# A nanobody against a rhodanese-like domain

The target was a rhodanese-like domain-containing protein from Flavobacteriaceae.

Target sequence: MTIASGSIWHSFLEQDANPEVLYVKSENEPEGTTRFGALSIPLHNTKSFKRTIENLDKQKHYYVYSKSGKSGAIACQNMEDAGFVETINLNGGIANF

Starting nanobody, numbered sequentially along the chain: QVQLVESGGGLVQAGGSLRLSCAASGFTSSRLRFWWYRQAPGKEREWVAAISTGSRLRWYADSVKGRFTISRDNAKNTVYLQMNSLKPEDTAVYYCNVDEYLNNGTIRTYWGQGTQVTVSA

Modelled complex:
Amino acid sequence: MTIASGSIWHSFLEQDANPEVLYVKSENEPEGTTRFGALSIPLHNTKSFKRTIENLDKQKHYYVYSKSGKSGAIACQNMEDAGFVETINLNGGIANF
Amino acid sequence: QVQLVESGGGLVQAGGSLRLSCAASGFTSSRLRFWWYRQAPGKEREWVAAISTGSRLRWYADSVKGRFTISRDNAKNTVYLQMNSLKPEDTAVYYCNVDEYLNNGTIRTYWGQGTQVTVSA
């Protein structure tokens, strides 16, 4: 995975002609608005998470964020292990964006 | 022991080219993300270029876009910065930076010693 902080992560996203954006949430997060056109994915439900990533195009570029960056890092690692070619995690998460 | 060794810096006239190298050794993980940063005298360190872990994406700061190219040779565990059309404003110490991603979500950050690039008018 690639790990980038705030403004650099956003610059990376803006330079990509065909980005995909994922918001990785924990069990205790309420349903809410996502940013950047993100698809919201719960990490705590392992079966749902695995099912969701199996349906994703593994050759695309995934810009991943989470509240603190920790769930996003775990999700990026799982996606990399499943054969995803490019994952970019927001270090420090959206809380400090 | 982890080491990052930059090389390829030097003195060059404006309009010239240089190729920087960053040789990485001693890492226990293969999950390495490489960046180039630079620091001009009296200024804060600034990001220049980055290459994705899959080497499929390359990113550049606006100030170097179209002039600099980052690349990676995984067999040599080495990252390059090809710098073309150099300007006096590119004068700086150039640093290789590596983030090592660990299985527990910990990130370890390493910096090279830097290599001086001086661009004369």
């Amino acid at each position: 995975m690639t790990i980038a902080s705030g403004s650099i992560w956003h610059s990376f996203l803006e330079q990509d002609a065909n980005p995909e954006v994922l918001y990785v949430k924990s069990e205790n997060e309420p349903e809410g608005t996502t940013r950047f056109g993100a698809l919201s994915i719960p990490l705590h439900n392992t079966k749902s998470f695995k099912r969701t990533i199996e349906n994703l195009d593994k050759q695309k570029h995934y810009y991943v964020y989470s509240k603190s960056g920790k769930s996003g890092a775990i999700a990026c690692q799982n996606m990399e292990d499943a054969g995803f070619v490019e994952t970019i995690n927001l270090n420090g998460g959206i809380a400090n964006f | 022991q982890v080491q990052l060794v930059e090389s390829g810096g030097g003195l060059v006239q404006a309009g010239g080219s240089l190729r920087l190298s960053c040789a990485a050794s001693g890492f226990t993980s293969s999950r390495l993300r490489f960046w180039w940063y630079r620091q001009a005298p009296g200024k804060e360190r600034e990001w220049v270029a980055a290459i994705s872990t899959g080497s499929r994406l390359r990113w550049y700061a606006d100030s170097v876009k179209g002039r600099f190219t980052i690349s990676r040779d995984n067999a040599k565990n080495t990252v390059y910065l090809q710098m073309n059309s150099l300007k006096p404003e590119d004068t700086a110490v150039y640093y290789c930076n590596v983030d090592e991603y660990l299985n527990n979500g910990t990130i370890r950050t390493y910096w090279g010693q830097g290599t001086q690039v001086t661009v004369s008018a």

All structures and binding outcomes here were computed, and none was measured in an assay.

## CDR2 and the target's Phe12

The first variant put tyrosine in place of the binder's Arg33, glutamine in place of Leu57 and lysine in place of Trp59. Arg33 had rested on the target's Thr2, Leu57 on His61, and Trp59 on Phe12, Gln15 and Ile88. The combination seemed unfavorable to predicted binding and gave no reliable pose. Lysine probably made a poor cover for the hydrophobic Phe12 and Ile88.

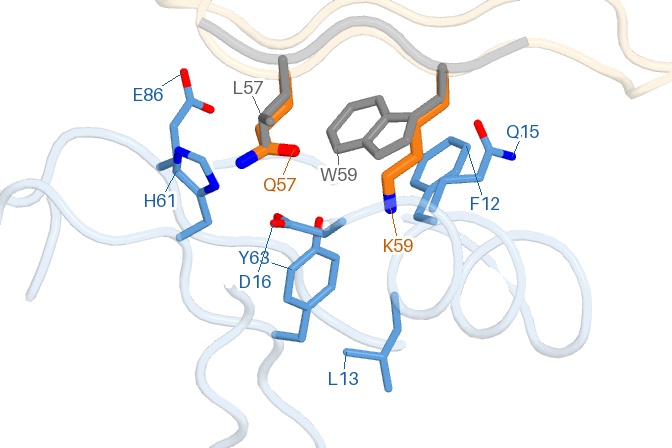
Lysine at 59 and glutamine at 57, overlaid on the earlier pose near the target's Phe12 and His61, with old side chains gray, new ones orange and target residues blue. The close-ups each come from a single predicted structure, whose polar contacts are dashed; the discussion ignores those that don't recur across predictions.

Next came leucine in place of Trp59 and valine in place of Tyr101, a CDR3 residue lying against the target's Met1 and Gln77. This variant was predicted to bind worse than the starting design, and its placement was uncertain. Both side chains were hydrophobic but smaller, perhaps leaving gaps.

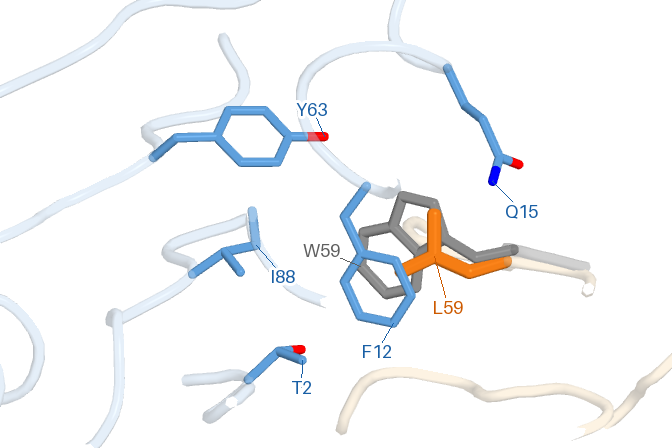
Leucine at 59, overlaid on the earlier pose near the target's Phe12, Gln15 and Ile88.

Phenylalanine in place of Trp59 was combined with leucine in place of Tyr101 and arginine in place of Ser55, which had no stable contact. Grafting these onto the starting design loosened its predicted grip and left the pose unresolved. Keeping an aromatic ring at 59 was not enough in this company.

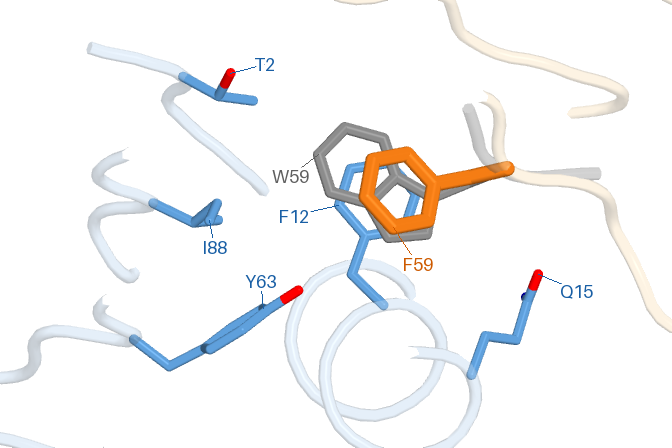
Phenylalanine at 59 near the target's Phe12, Tyr63 and Ile88.

## CDR2 and CDR3 near Glu86 and Ile3

The binder then received serine in place of Gly54, which grazed the target's Glu86, and phenylalanine in place of Gly105, which had no lasting contact. Its modelled grip tightened, making this the best design so far. Ser54 hydrogen-bonded to Glu86, and Phe105 lay on the helix bearing the target's Ala73, Ile74 and Gln77. Either added contact could have helped.

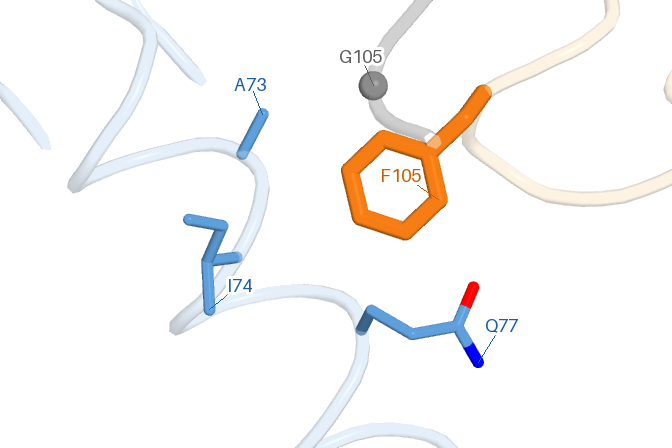
Phenylalanine at 105 beside the target's Ala73, Ile74 and Gln77.

Arginine went in place of Ser30, which lacked a steady partner, and threonine in place of Ile107, which brushed the target's Ile3. Against the best design so far, the prediction was worse. No dependable pose emerged, and such slight original contacts did not explain the loss.

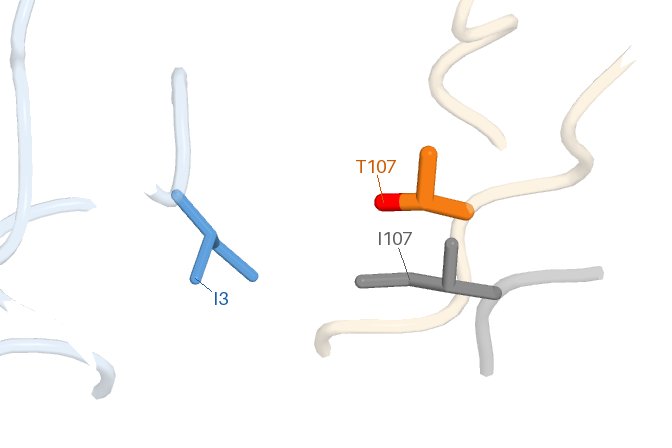
Threonine at 107 near the target's Ile3.

Another variant had glycine in place of Ser52, asparagine in place of Ser54 and aspartate in place of Tyr101. Both serines had hydrogen-bonded to the target's Glu86, while Tyr101 bonded to the Met1 backbone and leaned on Ile3. The computed outcome was strongly negative for binding, with no settled pose. Disturbing the serines while bringing a charge toward nonpolar Ile3 may have been costly.

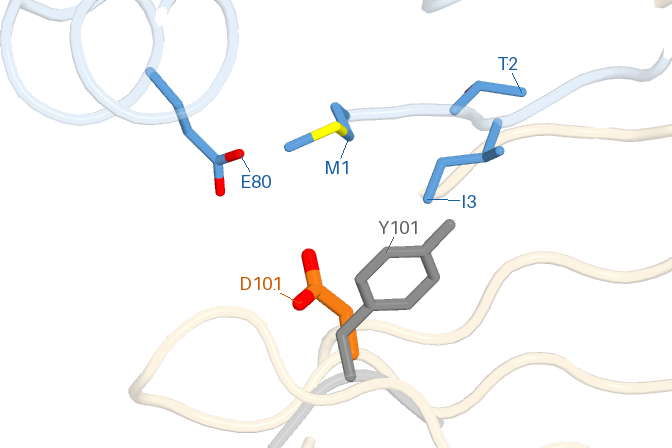
Aspartate at 101, overlaid on the earlier pose near the target's Met1, Ile3 and Glu80.

## Around the target's N terminus

Tryptophan was tried in place of Arg33, now hydrogen-bonded to the target's Met1 backbone, with histidine in place of Arg58, which skimmed Gln15. The pair appeared highly unfavorable to predicted binding and could not be placed with confidence. A rigid ring at 33 may have crowded the target's N terminus.

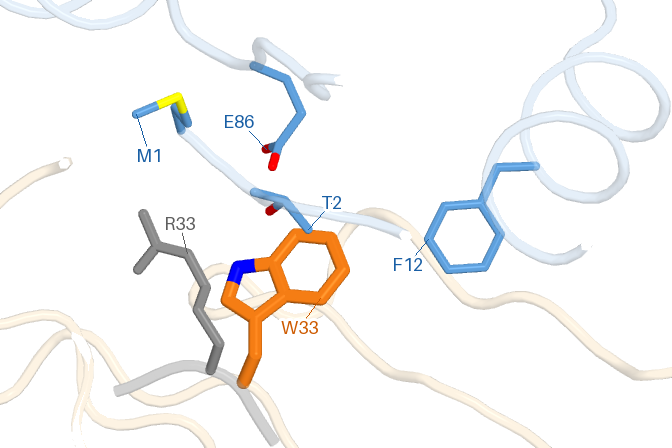
Tryptophan at 33 near the target's Met1 and Thr2.

Isoleucine in place of Arg33 came with aspartate in place of Trp59 and glutamine in place of Phe105. These removed the side chains that met the target's Met1 backbone, Phe12 patch and Ala73 helix, respectively. The variant was predicted to bind far worse, without a trustworthy pose. Burying aspartate against Phe12 and Ile88 would be expensive, since a charge must give up its surrounding water.

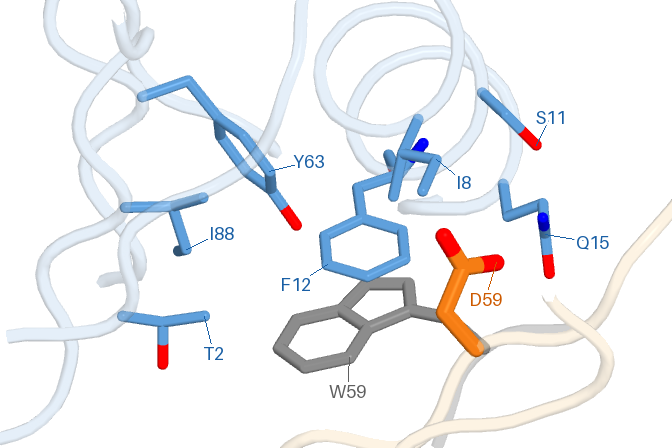
Aspartate at 59, overlaid on the earlier pose near the target's Phe12 and Ile88.

Glutamate went in place of Tyr101, the partner of the target's Met1 and Ile3, and aspartate in place of Asn104, which lay against Met1 and Gln77. Adding them to the best design so far greatly loosened its predicted grip, and no clear pose remained. The target's nearby Glu80 and Asp81 may have repelled the new acids.

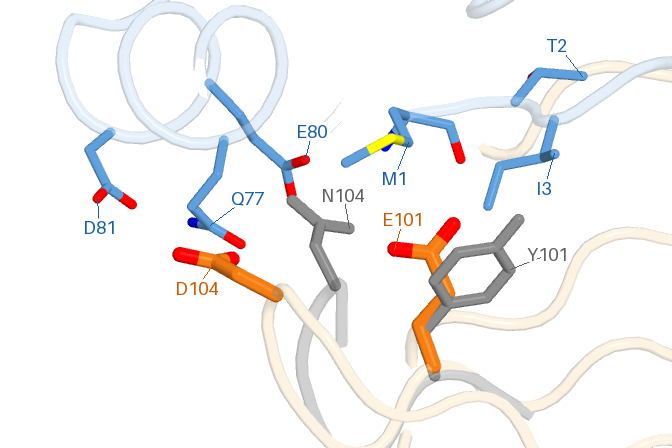
Glutamate at 101 and aspartate at 104, overlaid on the earlier pose near the target's Ile3, Glu80 and Asp81.

The binder was next altered by glycine in place of Trp35, lysine in place of Arg56 and valine in place of Ile107. Trp35 had covered the target's Thr2 and Phe12, Arg56 had hydrogen-bonded to its Gln59, and Ile107 had just reached Ile3. The modelled grip weakened sharply and the pose became unreliable. The cavity left by tryptophan was the likeliest cause, the other mutations being conservative.

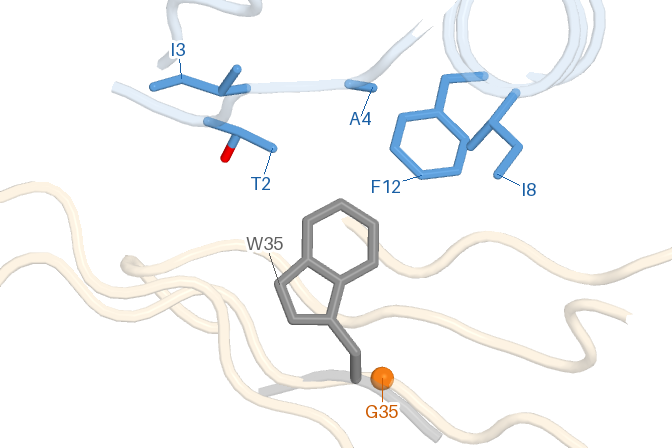
Glycine at 35 near the target's Thr2, Ile8 and Phe12.

Lysine was placed in place of Leu57, which sat on the target's His61 and Glu86, and alanine in place of Tyr101, beside Met1 and Ile3. The prediction came out worse than for the best design so far, with no firm pose. Any attraction between lysine and Glu86 apparently failed to repay the lost packing.

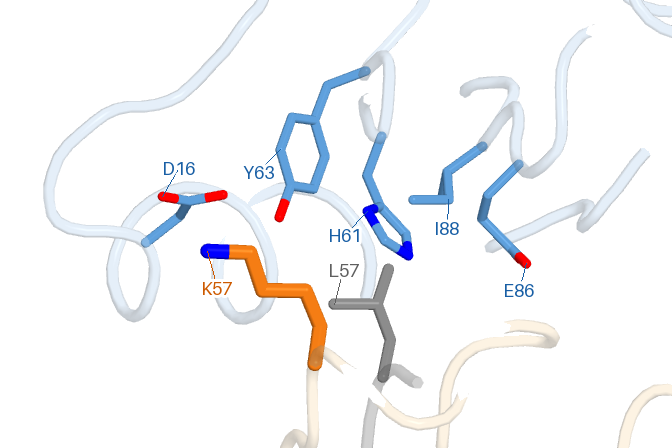
Lysine at 57 near the target's His61 and Glu86.

## CDR1 and its neighbors near Glu80 and Glu86

In CDR1, lysine went in place of Arg31, which formed a salt bridge with the target's Glu80, and glutamine in place of Arg33, bonded to the Met1 backbone. The computed outcome was strongly positive for binding, and this became the best design so far. Lys31 kept the bridge, while Gln33 lightly touched Thr2 and Ile3. The binder's Trp59 took over packing on Thr2 from Trp35, and Arg56 reached Glu86. A shorter, neutral residue at 33 may have let the surfaces settle together, though neither mutation was tested alone.

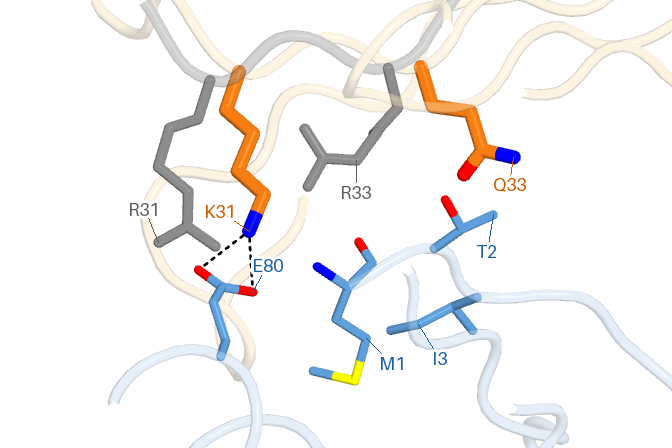
Lysine at 31 and glutamine at 33 near the target's Thr2, Ile3 and Glu80.

Methionine in place of Thr53, which grazed the target's Met1 and Thr2, accompanied tyrosine in place of Ser54, the hydrogen-bond partner of Glu86. This seemed unfavorable to predicted binding. Met53 found no steady contact, and Tyr54 only brushed Val85 and Glu86. Although the binder's Ser52 picked up a bond to Glu86, the turn probably suited small hydroxyl side chains better.

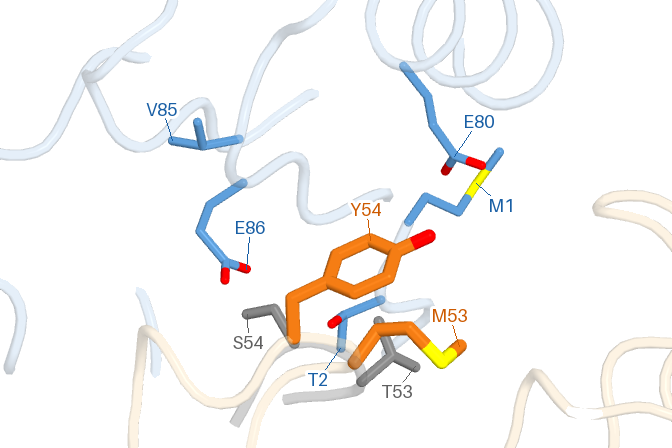
Methionine at 53 and tyrosine at 54 near the target's Met1, Val85 and Glu86.

Isoleucine then went in place of both Lys31, paired with the target's Glu80, and Gln33, at the edge of Thr2 and Ile3. This variant was expected to bind much worse. Ile33 packed against Thr2 and Ile3, but Ile31 hardly reached Met1 and the salt bridge vanished. The binder's Tyr101 and Asn104 also lost hydrogen bonds, while Thr53 and Trp59 gained some. This part of CDR1 apparently needed polar groups.

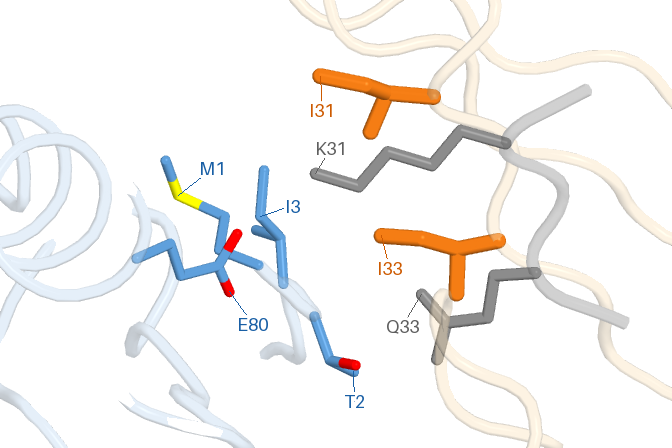
Isoleucines at 31 and 33 near the target's Thr2, Ile3 and Glu80.

Tyrosine in place of Lys31, Glu80's partner, was paired with histidine in place of Ser52, which lightly met the target's Thr2 and Glu86. Grafting them in loosened the predicted grip. Tyr31 hydrogen-bonded to Glu80 and the Met1 backbone, and His52 wedged among Met1, Thr2, Glu86 and Ile88, bonding to the Thr87 backbone. However, the binder's Arg56, Asn104 and Phe105 each lost contact with a partner. The added bulk may have displaced them, or the charge at 31 may have been missed.

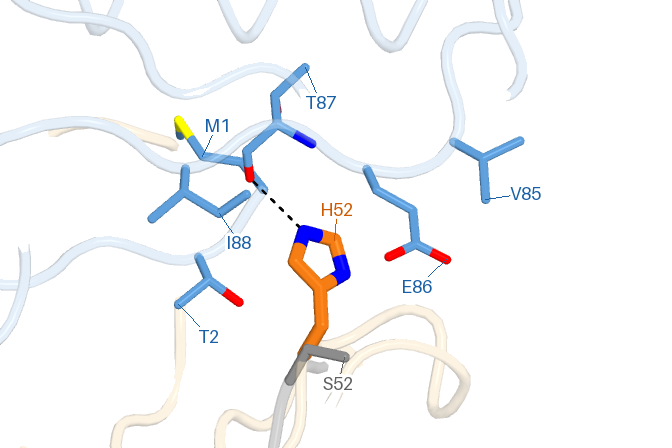
Histidine at 52 among the target's Met1, Thr2, Glu86 and Ile88.

Arginine returned in place of Lys31, with threonine in place of Arg58 and isoleucine in place of Tyr101. Lys31 had bridged to the target's Glu80, Arg58 had skimmed Gln15, and Tyr101 had packed on Ile3 and bonded to its backbone. The modelled grip tightened, giving a new best design so far. Arg31 hydrogen-bonded to Gln77 instead, Thr58 still skimmed Gln15, and Ile101 stayed on Ile3. The binder's Gln33 and Thr53 gained bonds to the target's N-terminal backbone, perhaps outweighing some packing lost elsewhere. Neither the Glu80 bridge nor a ring at 101 appeared essential.

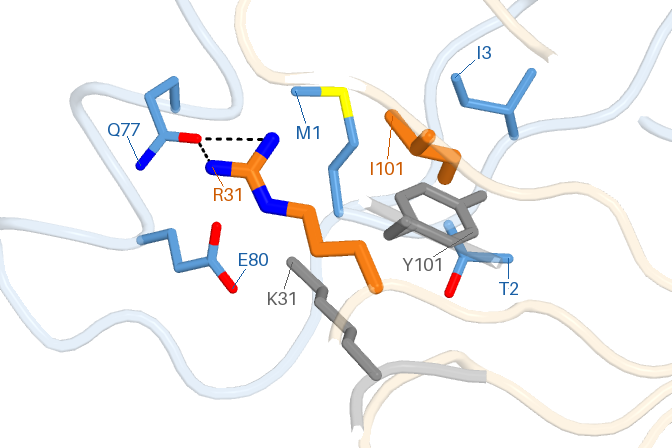
Arginine at 31 and isoleucine at 101 near the target's Ile3, Gln77 and Glu80.

## Packing on His61, Ala73 and Phe12

Arginine in place of the noncontacting Ser30 was tried again, now with glycine in place of Leu57, which rested on the target's His61 and Glu86. The prediction was far worse than for the best design so far. Arg30 found no partner and Gly57 scarcely reached either residue. The binder's Thr53 lost its backbone bond to Thr2, and Lys65 left Gln15. Glycine probably removed packing and made CDR2 more flexible.

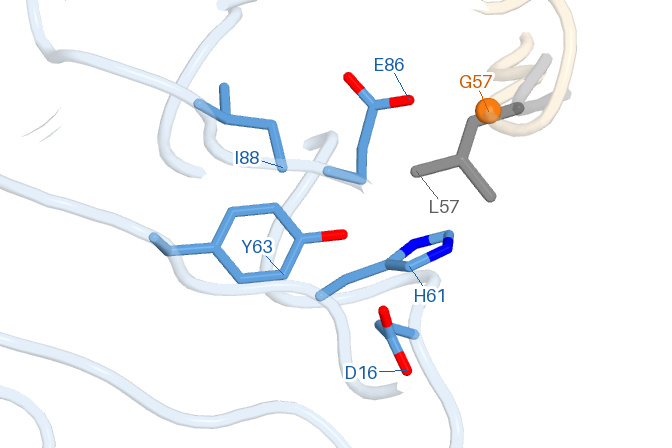
Glycine at 57 near the target's His61 and Glu86.

Proline went in place of Phe105, which covered the target's Met1, Ala73, Ile74 and Gln77, and asparagine in place of Arg108, which had no stable contact. The computed outcome was essentially flat for binding, and the mutations were not kept. Pro105 retained Met1 and Ala73, while the binder's Ile101 gained Met1 and Ser52 gained Thr2. These contacts, or a stiffer loop, may have offset the smaller ring.

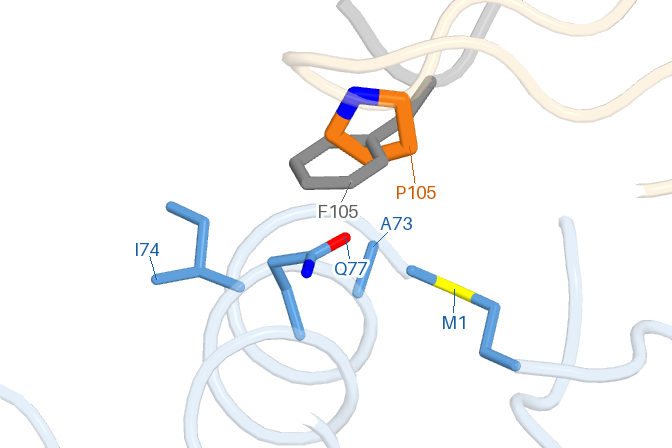
Proline at 105 near the target's Met1, Ala73, Ile74 and Gln77.

Phenylalanine in place of Ala50, which sat against the target's Phe12, came with valine in place of Thr53, which touched Met1 and bonded to the Met1 backbone and Thr2. The pair seemed highly unfavorable to predicted binding. Phe50 reached Thr2 as well as Phe12, but the binder's Trp59 lost Thr2 and its hydrogen bond to Tyr63. Val53, lacking a hydroxyl, only grazed Met1. Crowding and lost hydrogen bonds could both have contributed.

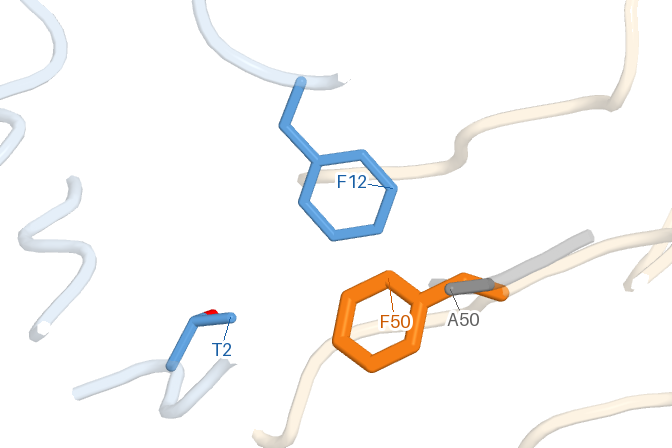
Phenylalanine at 50 near the target's Thr2 and Phe12.

## What the target wants

The best design overall carried Gln33, Ser54, Thr58, Ile101 and Phe105. It was predicted to bind far better than the starting nanobody, with a confidently modelled interface.

Final sequence: QVQLVESGGGLVQAGGSLRLSCAASGFTSSRLQFWWYRQAPGKEREWVAAISTSSRLTWYADSVKGRFTISRDNAKNTVYLQMNSLKPEDTAVYYCNVDEILNNFTIRTYWGQGTQVTVSA

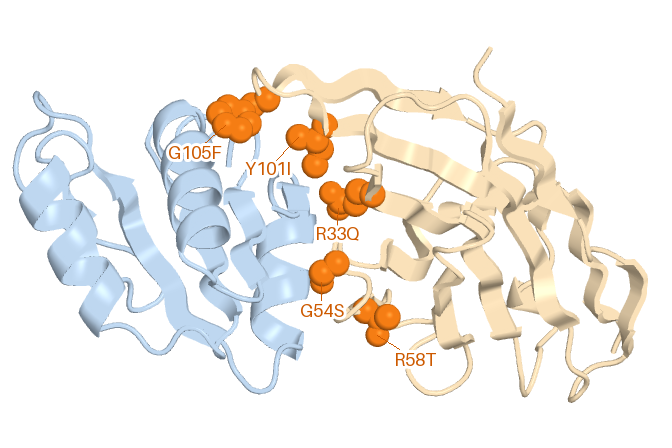
The final complex, with the target pale blue, the binder pale orange and side chains that differ from the start as orange spheres.

The predictions favored a hydrophobic center, with the binder's Trp35, Trp47 and Trp59 around the target's Phe12 and a small Ala50 among them. Every variant replacing Trp35, Trp59 or Leu57, which covered the target's His61, fared worse, although always alongside other mutations.

Around that center, they favored polar side chains: glutamine at 33 and threonine at 53 for the target's N-terminal backbone, serine at 54 and arginine at 56 for Glu86, and arginine or lysine at 31 near Gln77 and Glu80. In CDR3, isoleucine at 101 suited the target's Ile3, and phenylalanine or proline at 105 suited Met1 and Ala73.

The predictions argued against acids at binder positions 59, 101 and 104, aromatic or purely hydrophobic residues at 31 and 33, and added bulk at 50 and 52 to 54, even where a larger side chain made new contacts.